The target is a TonB C-terminal domain-containing protein from unclassified Acidobacteriota.

Target sequence: MGGVVGGLPQAPPPPARVVRIGGQLVAPRKVRDVQPVYPDLAVQSRVSAVVILEARVDTRGHVKTVTVLKGHPLFDDAALAAVKQWRYQPLLLNGEPTEFILTVTVLFNLQNR

Starting binder, a nanobody numbered sequentially along its chain: EVQLAESGGGLVEPGGSLRLSCAASGRYKFLSLMGWGRQAPGKQRELVATINSRGSTYYVDSVKGRFTISRDNAKNTVYLQMNSLKPEDTAVYYCNALYWDLDDRRRTSWGQGTQVTVSS

The predicted pose of the binder on its target:
Amino acid sequence: MGGVVGGLPQAPPPPARVVRIGGQLVAPRKVRDVQPVYPDLAVQSRVSAVVILEARVDTRGHVKTVTVLKGHPLFDDAALAAVKQWRYQPLLLNGEPTEFILTVTVLFNLQNR
Amino acid sequence: EVQLAESGGGLVEPGGSLRLSCAASGRYKFLSLMGWGRQAPGKQRELVATINSRGSTYYVDSVKGRFTISRDNAKNTVYLQMNSLKPEDTAVYYCNALYWDLDDRRRTSWGQGTQVTVSS
Repeated sequence: MGGVVGGLPQAPPPPARVVRIGGQLVAPRKVRDVQPVYPDLAVQSRVSAVVILEARVDTRGHVKTVTVLKGHPLFDDAALAAVKQWRYQPLLLNGEPTEFILTVTVLFNLQNR
Repeated sequence: EVQLAESGGGLVEPGGSLRLSCAASGRYKFLSLMGWGRQAPGKQRELVATINSRGSTYYVDSVKGRFTISRDNAKNTVYLQMNSLKPEDTAVYYCNALYWDLDDRRRTSWGQGTQVTVSS
């Protein structure tokens, strides 16, 4: 919404609308799911964990920023690196692509072979 | 590629201390998890301590309270201060780094190892 001239002052583009996923608002489908790389040192001692992160996804479905909510020193970097490469379908609210924030969980569990 | 240069190993009596250093050099975009593994003869390499890119540390139970890992980001160097050393700490200690190369590919590198011997 910009480009109206001669009436009200030309407004800057509206700030990106950001909504938090939860309640009745369901996250769009993940369309690119990059698996985290298990650190070599963690494999050696067979350490497992769950990392919980918050991701902000832009209007094109790309992950913009990721922060760790509940982490593990061995795995946080790998989890961040993987989630930053994820991609979602755009969230459409009333037909408008909208940025969203969601909580995601990354499991690090060795399959013993 | 990243090269890892370890130093600080040696022979020490039980109860003694050693400080290991590991300097990272070469071409990389981002050094991520760094740390130390160790390998005693006839055994598999095991985790000792790690420090991630945000400064958070992890230790195996057997060294917790005795070993301290730290990181100098300006020098891309990780240190392992080993206090109250015991004979079971005898091993070759290897530095490890997880990093992203200039092409955004995940890579890992291991040093050549430095011997730590704790003997009466």

Every structure and effect here is computed rather than measured, with outcomes drawn from comparing predicted interfaces.

Trial 1 is R54->L/R106->Q: predicted binding improves over the starting design. In CDR2, R54 gives up a salt bridge with the target's D76, and the leucine only grazes that area. In CDR3, Q106 keeps the arginine's contact with target V37, adds packing against A78 and A81, and hydrogen-bonds to the backbone of D77. The shorter, neutral side chain may suit this small hydrophobic patch, though either replacement could account for the gain. Both enter the parent sequence, the best design so far, on which each new trial builds.

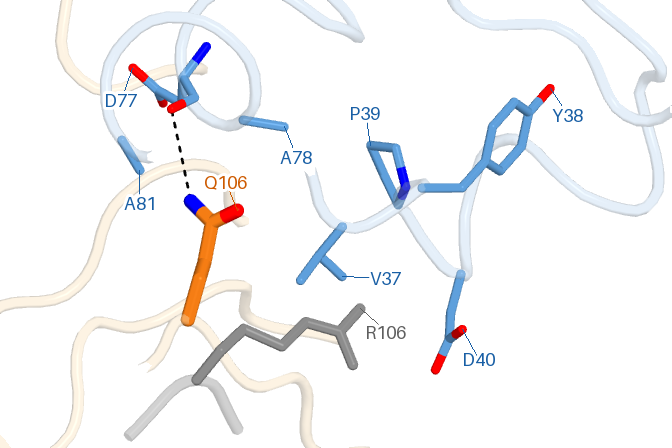
R106->Q, with the old side chain in gray, the new one in orange, and target residues including V37, D77, A78 and A81 in blue. Here and below, any dashes link polar atoms that lie close in one sampled model; the discussion ignores those that don't recur across predictions.

Judged against the parent sequence, the D104->H variant of trial 2 has a predicted hold that is neither firmer nor looser. Aspartate and histidine alike only skim the target's Q85 from this CDR3 position, so there is probably little to gain or lose. The histidine is not kept.

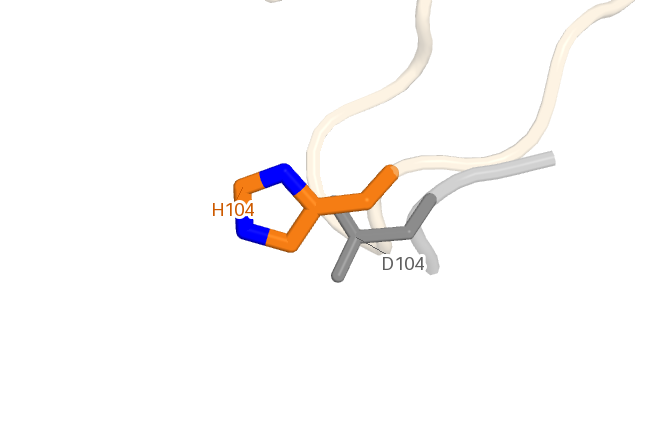
D104->H, with no target residue near enough to draw.

For trial 3, the calculations indicate that N96->T/D104->G favors complex formation. In CDR3, T96 rests against the target's L41 as the asparagine did, while G104 has no lasting contact. The binder shifts its pose: its F30 and S32 engage target D77, while its L33 loses contacts with target P39 and D77. Threonine's methyl group may suit a leucine neighbor, and glycine may let the loop settle differently, but their effects cannot be separated. Both are carried forward.

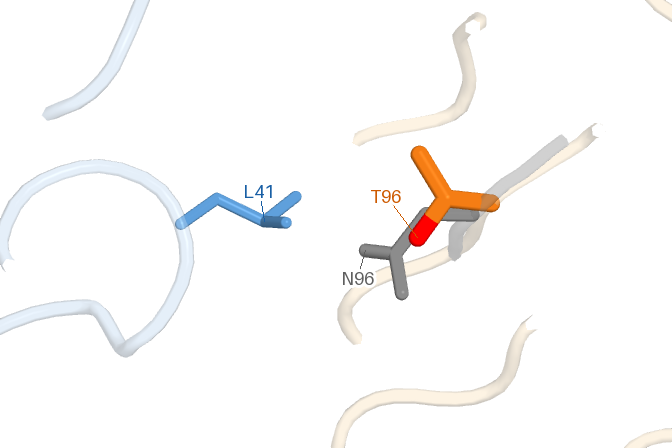
N96->T beside target L41, with the old binder laid onto the new pose.

In trial 4, I'd call L98->I neutral for predicted binding. This CDR3 side chain moves from the target's P39 to nearby L41, apparently trading one hydrophobic contact for another of similar worth. L98 stays.

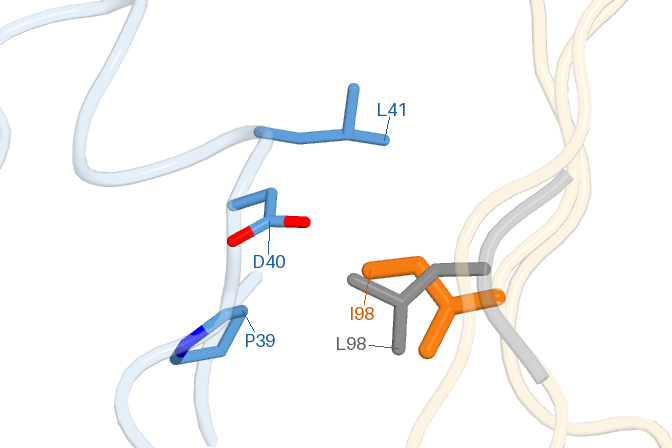
L98->I with target P39, D40 and L41.

In trial 5, T96->M/Q106->K yields a binder expected to grip far less firmly than the parent sequence. M96 still meets the target's L41, and K106 even forms a salt bridge with target D40, while its hydrogen bond moves from the backbone of V37 to that of Y38. Elsewhere in CDR3, however, L98 leaves target P39, and W100 leaves target D77 and A78. The longer side chains may pull the loop out of place at a cost the salt bridge cannot repay. Neither is kept.

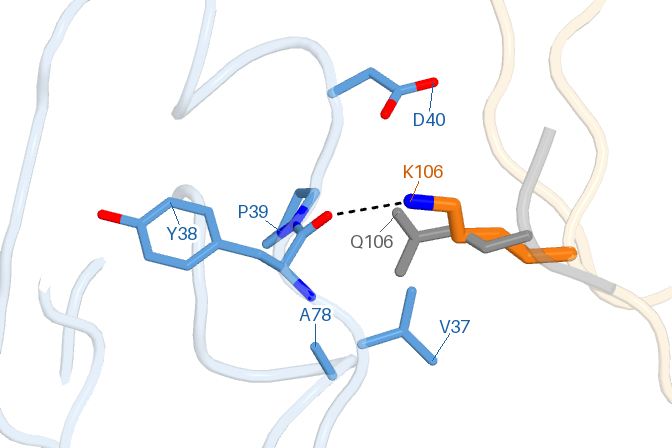
Q106->K among target residues including V37, Y38 and D40.

After trial 6's L54->F/S56->N, the modelled interface is plausibly less stable. In the parent sequence, L54 lies against the target's V68 and D76, but phenylalanine retains only D76. N56 sits on target P73 just as serine did. The rigid ring may fit the spot by V68 less well than leucine, although other contacts rearrange too and the asparagine may share the blame. The pair is dropped.

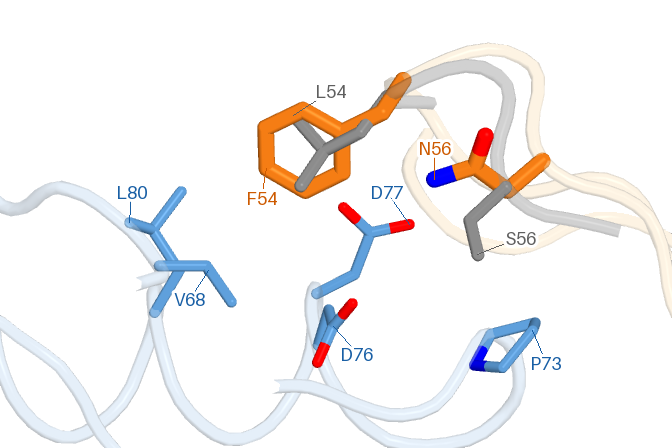
L54->F/S56->N with target V68, P73, D76, D77 and L80.

Trial 7 brings S53->D/S56->K: predicted binding deteriorates sharply. S53, in CDR2, hydrogen-bonds to the target's D77 through both backbone and side chain. Aspartate loses those bonds and puts one negative charge beside another, while K56 keeps little contact with target P73 and the pose shifts. Charge repulsion is a likely contributor, though it is not tested alone. Both serines stay.

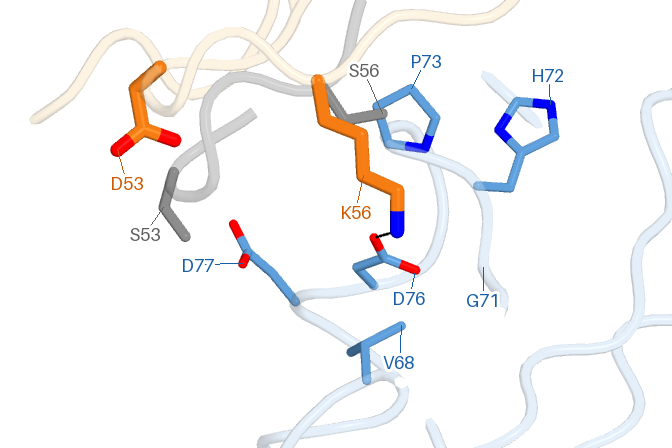
S53->D/S56->K near target residues including P73, D76 and D77.

Set against the parent sequence, trial 8's S56->H/T57->L variant has a looser predicted hold. H56 still lies on the target's P73 and adds a hydrogen bond to D76, while binder position 57 only brushes that proline with either side chain. The contacts do not explain the decline, and neither replacement is kept.

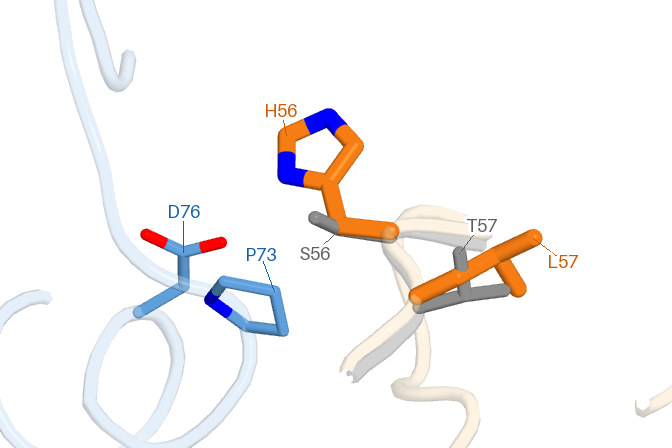
S56->H/T57->L beside target P73 and D76.

In trial 9, the calculations indicate that W100->R disfavors complex formation. The CDR3 tryptophan spreads across D77, A78 and A81 on a target helix, whereas arginine makes only glancing contact with A81 and Q85. Hydrogen bonds from the binder's S32 and Q106 also disappear. Small alanines leave room for a broad, flat ring, and a flexible charged chain seems a poor substitute, even with an aspartate nearby. W100 stays.

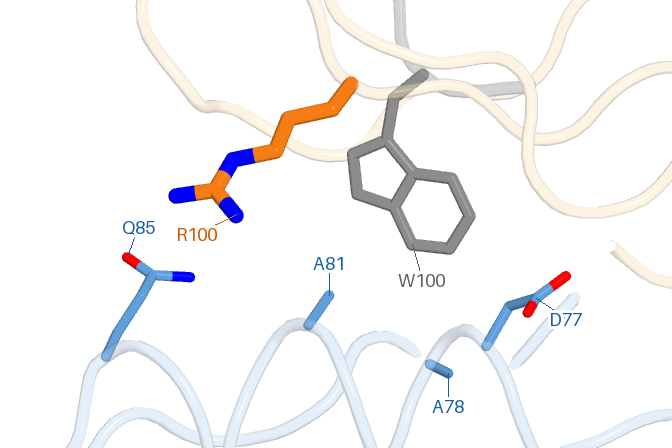
W100->R with target D77, A78, A81 and Q85.

In trial 10, I'd call N52->I a heavy loser for predicted binding. N52, in CDR2, nestles against the target's P73 and hydrogen-bonds to both its backbone and D76. Isoleucine's side chain can make neither bond, which may remove an anchor for the loop. The variant cannot be placed reliably on the target, so its contacts are unknown. The asparagine is retained.

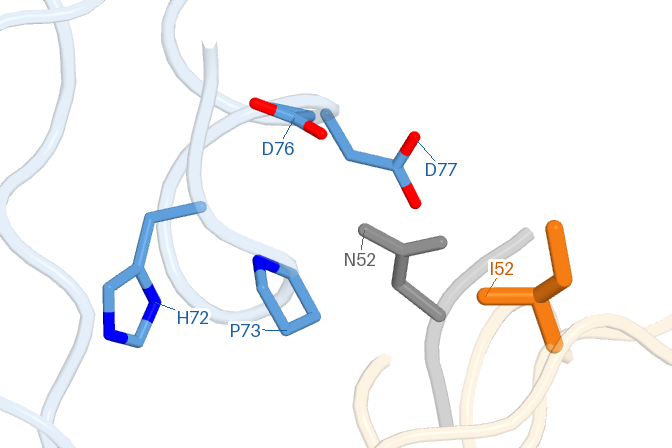
N52->I with target H72, P73, D76 and D77.

In trial 11, L98->V yields a binder predicted to grip about as firmly as the parent sequence. Like isoleucine before it, valine exchanges the target's P39 for L41. The position appears to tolerate different aliphatic shapes, and the parent sequence is unchanged.

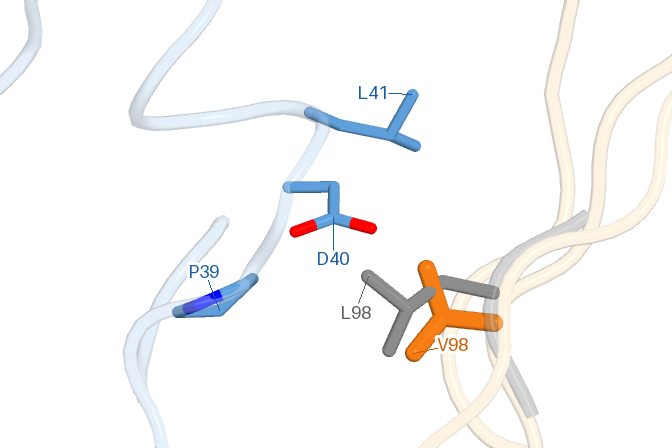
L98->V beside target P39, D40 and L41.

The modelled interface after S53->N, in trial 12, is plausibly much less stable. Asparagine loses serine's hydrogen bonds to the target's D77 and hardly reaches it at all. The binder's T50 and Y58 also come away from target L74, and its W100 from target D77. This lone replacement adds no charge, which suggests that position 53 depends on size and hydrogen-bond geometry, and that being polar is not enough. It is discarded.

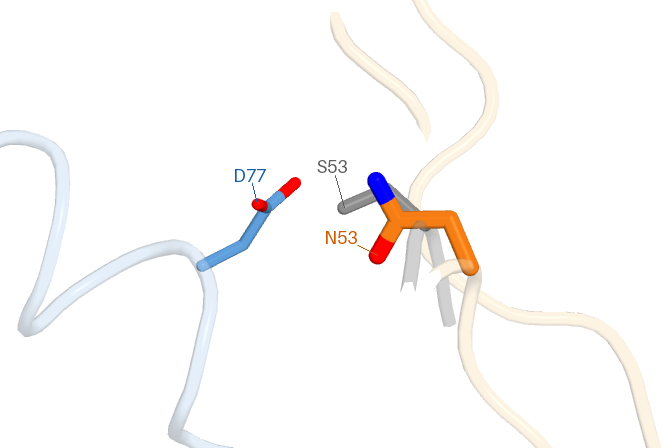
S53->N next to target D77.

Trial 13 is L98->Y/W100->M: predicted binding holds roughly steady. Y98 keeps the contact with the target's P39 and adds hydrogen bonds to the D40 side chain and the backbone of D40 and L41. M100, much like the earlier arginine, gives up tryptophan's packing on the target helix. A gain at 98 may be cancelling a loss at 100, but neither replacement is tested alone. The parent sequence stands.

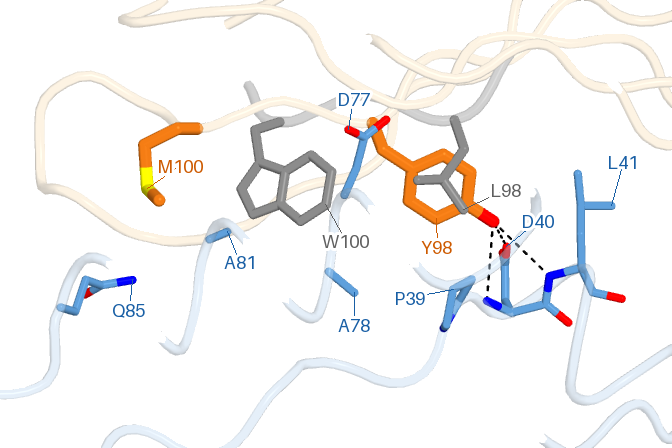
L98->Y/W100->M with target residues including P39, D40, L41, D77 and A81.

Judged against the parent sequence, the S32->G variant of trial 14 has a firmer predicted hold. This CDR1 position loses its hydrogen bond and packing with the target's D77, but the backbone of its neighbor L33 now bonds to that aspartate. Removing the side chain may let the main chain approach more comfortably. The same backbone bond appears in trials 6 and 13 without a net gain, so it may be only part of the explanation. G32 joins the parent sequence.

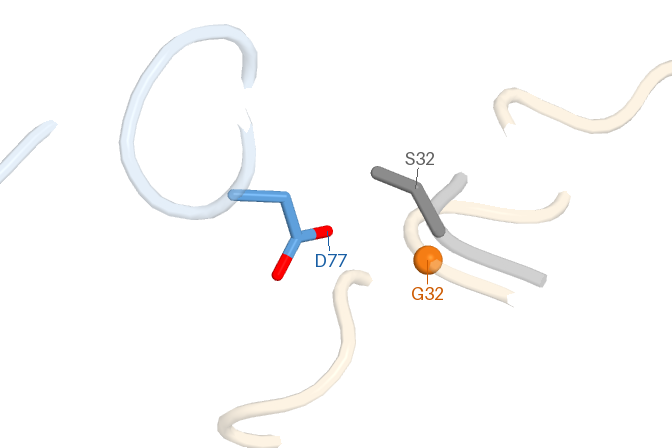
S32->G next to target D77.

For trial 15, the calculations indicate that T108->V is about neutral toward complex formation. Valine is close to threonine in shape, and at this CDR3 position it keeps the contact with the target's L41 while adding one with D40. Neither the lost hydroxyl nor the added contact seems to matter much. T108 stays.

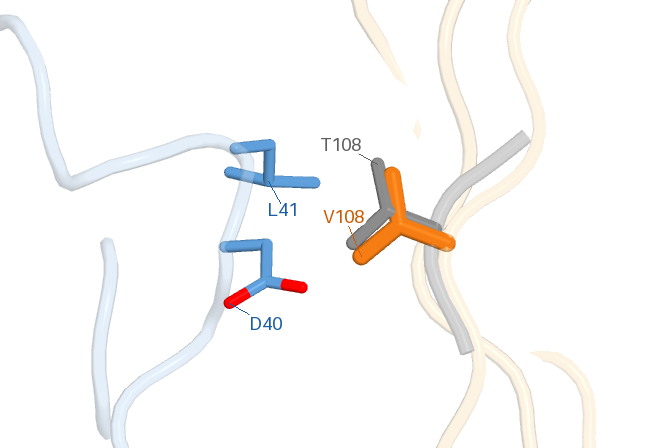
T108->V with target D40 and L41.

In trial 16, I'd call G32->S/S53->T a loser for predicted binding. S32 regains its hydrogen bond to the target's D77, while the binder's L33 backbone and W100 lose their contacts with that residue. T53 preserves serine's hydrogen bonds and adds some packing. Undoing the favorable glycine could be enough to explain the decline, so threonine's own effect remains open. Neither is kept.

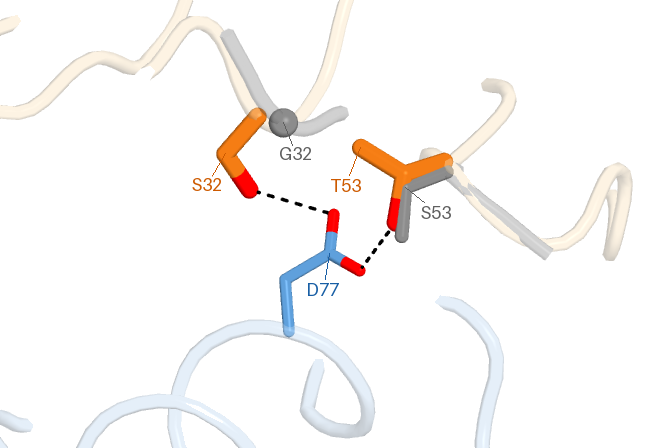
G32->S/S53->T around target D77.

In trial 17, S53->H/W100->Y yields a binder expected to grip less firmly than the parent sequence. H53 still hydrogen-bonds to the target's D77 through its side chain, but the backbone bond is gone. Y100 covers only target A81, where tryptophan also reaches D77 and A78. Either loss could be responsible, and both replacements are set aside.

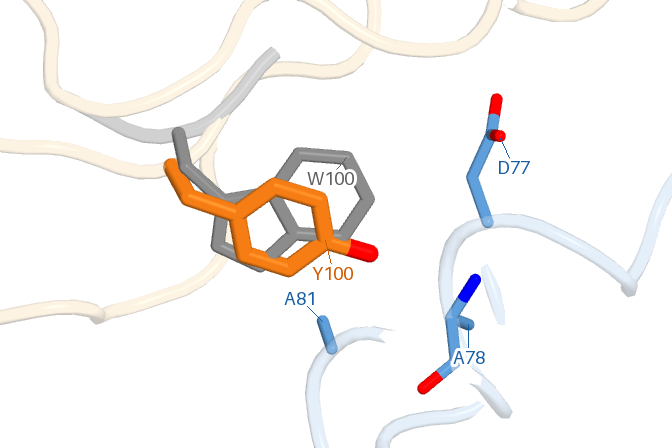
W100->Y with target D77, A78 and A81.

The best design overall carries S32->G/R54->L/N96->T/D104->G/R106->Q. Its interface is modelled with confidence, and it is predicted to bind far better than the starting nanobody.

Final sequence: EVQLAESGGGLVEPGGSLRLSCAASGRYKFLGLMGWGRQAPGKQRELVATINSLGSTYYVDSVKGRFTISRDNAKNTVYLQMNSLKPEDTAVYYCTALYWDLDGRQRTSWGQGTQVTVSS

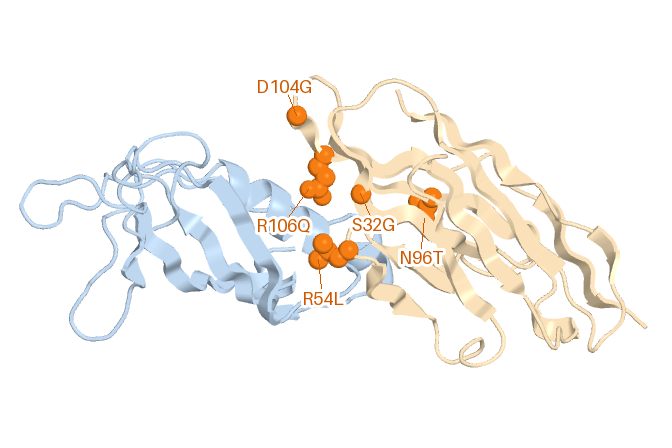
The final complex, with the target in pale blue, the binder in pale orange, and the side chains that differ from the start as orange spheres.

What the predictions favor most is a precise set of hydrogen bonds around the target's D76 and D77. The binder supplies them with small, neutral residues, N52 and S53, and with the backbone of L33, which glycine at 32 appears to help. Hydrophobic packing surrounds these bonds. The binder's L33 and L47 meet target L41 and L74, its Y58 covers target P73 and L74, and its L54 reaches target V68 and L80. The broad ring of binder W100 lies across the helix at target A78 and A81, while binder Q106 bonds to the backbone of target V37.

There is more freedom near the target's P39 and L41, where binder position 98 accepts leucine, isoleucine or valine, and 108 accepts threonine or valine. The predictions argue against isoleucine at 52, asparagine or a negative charge at 53, and arginine at 100. Larger residues at binder positions 54, 56 and 96, and lysine at 106, also warrant caution, although that evidence comes only from paired replacements. Avoid chasing an extra salt bridge or hydrogen bond if it costs the existing fit around the target's D77.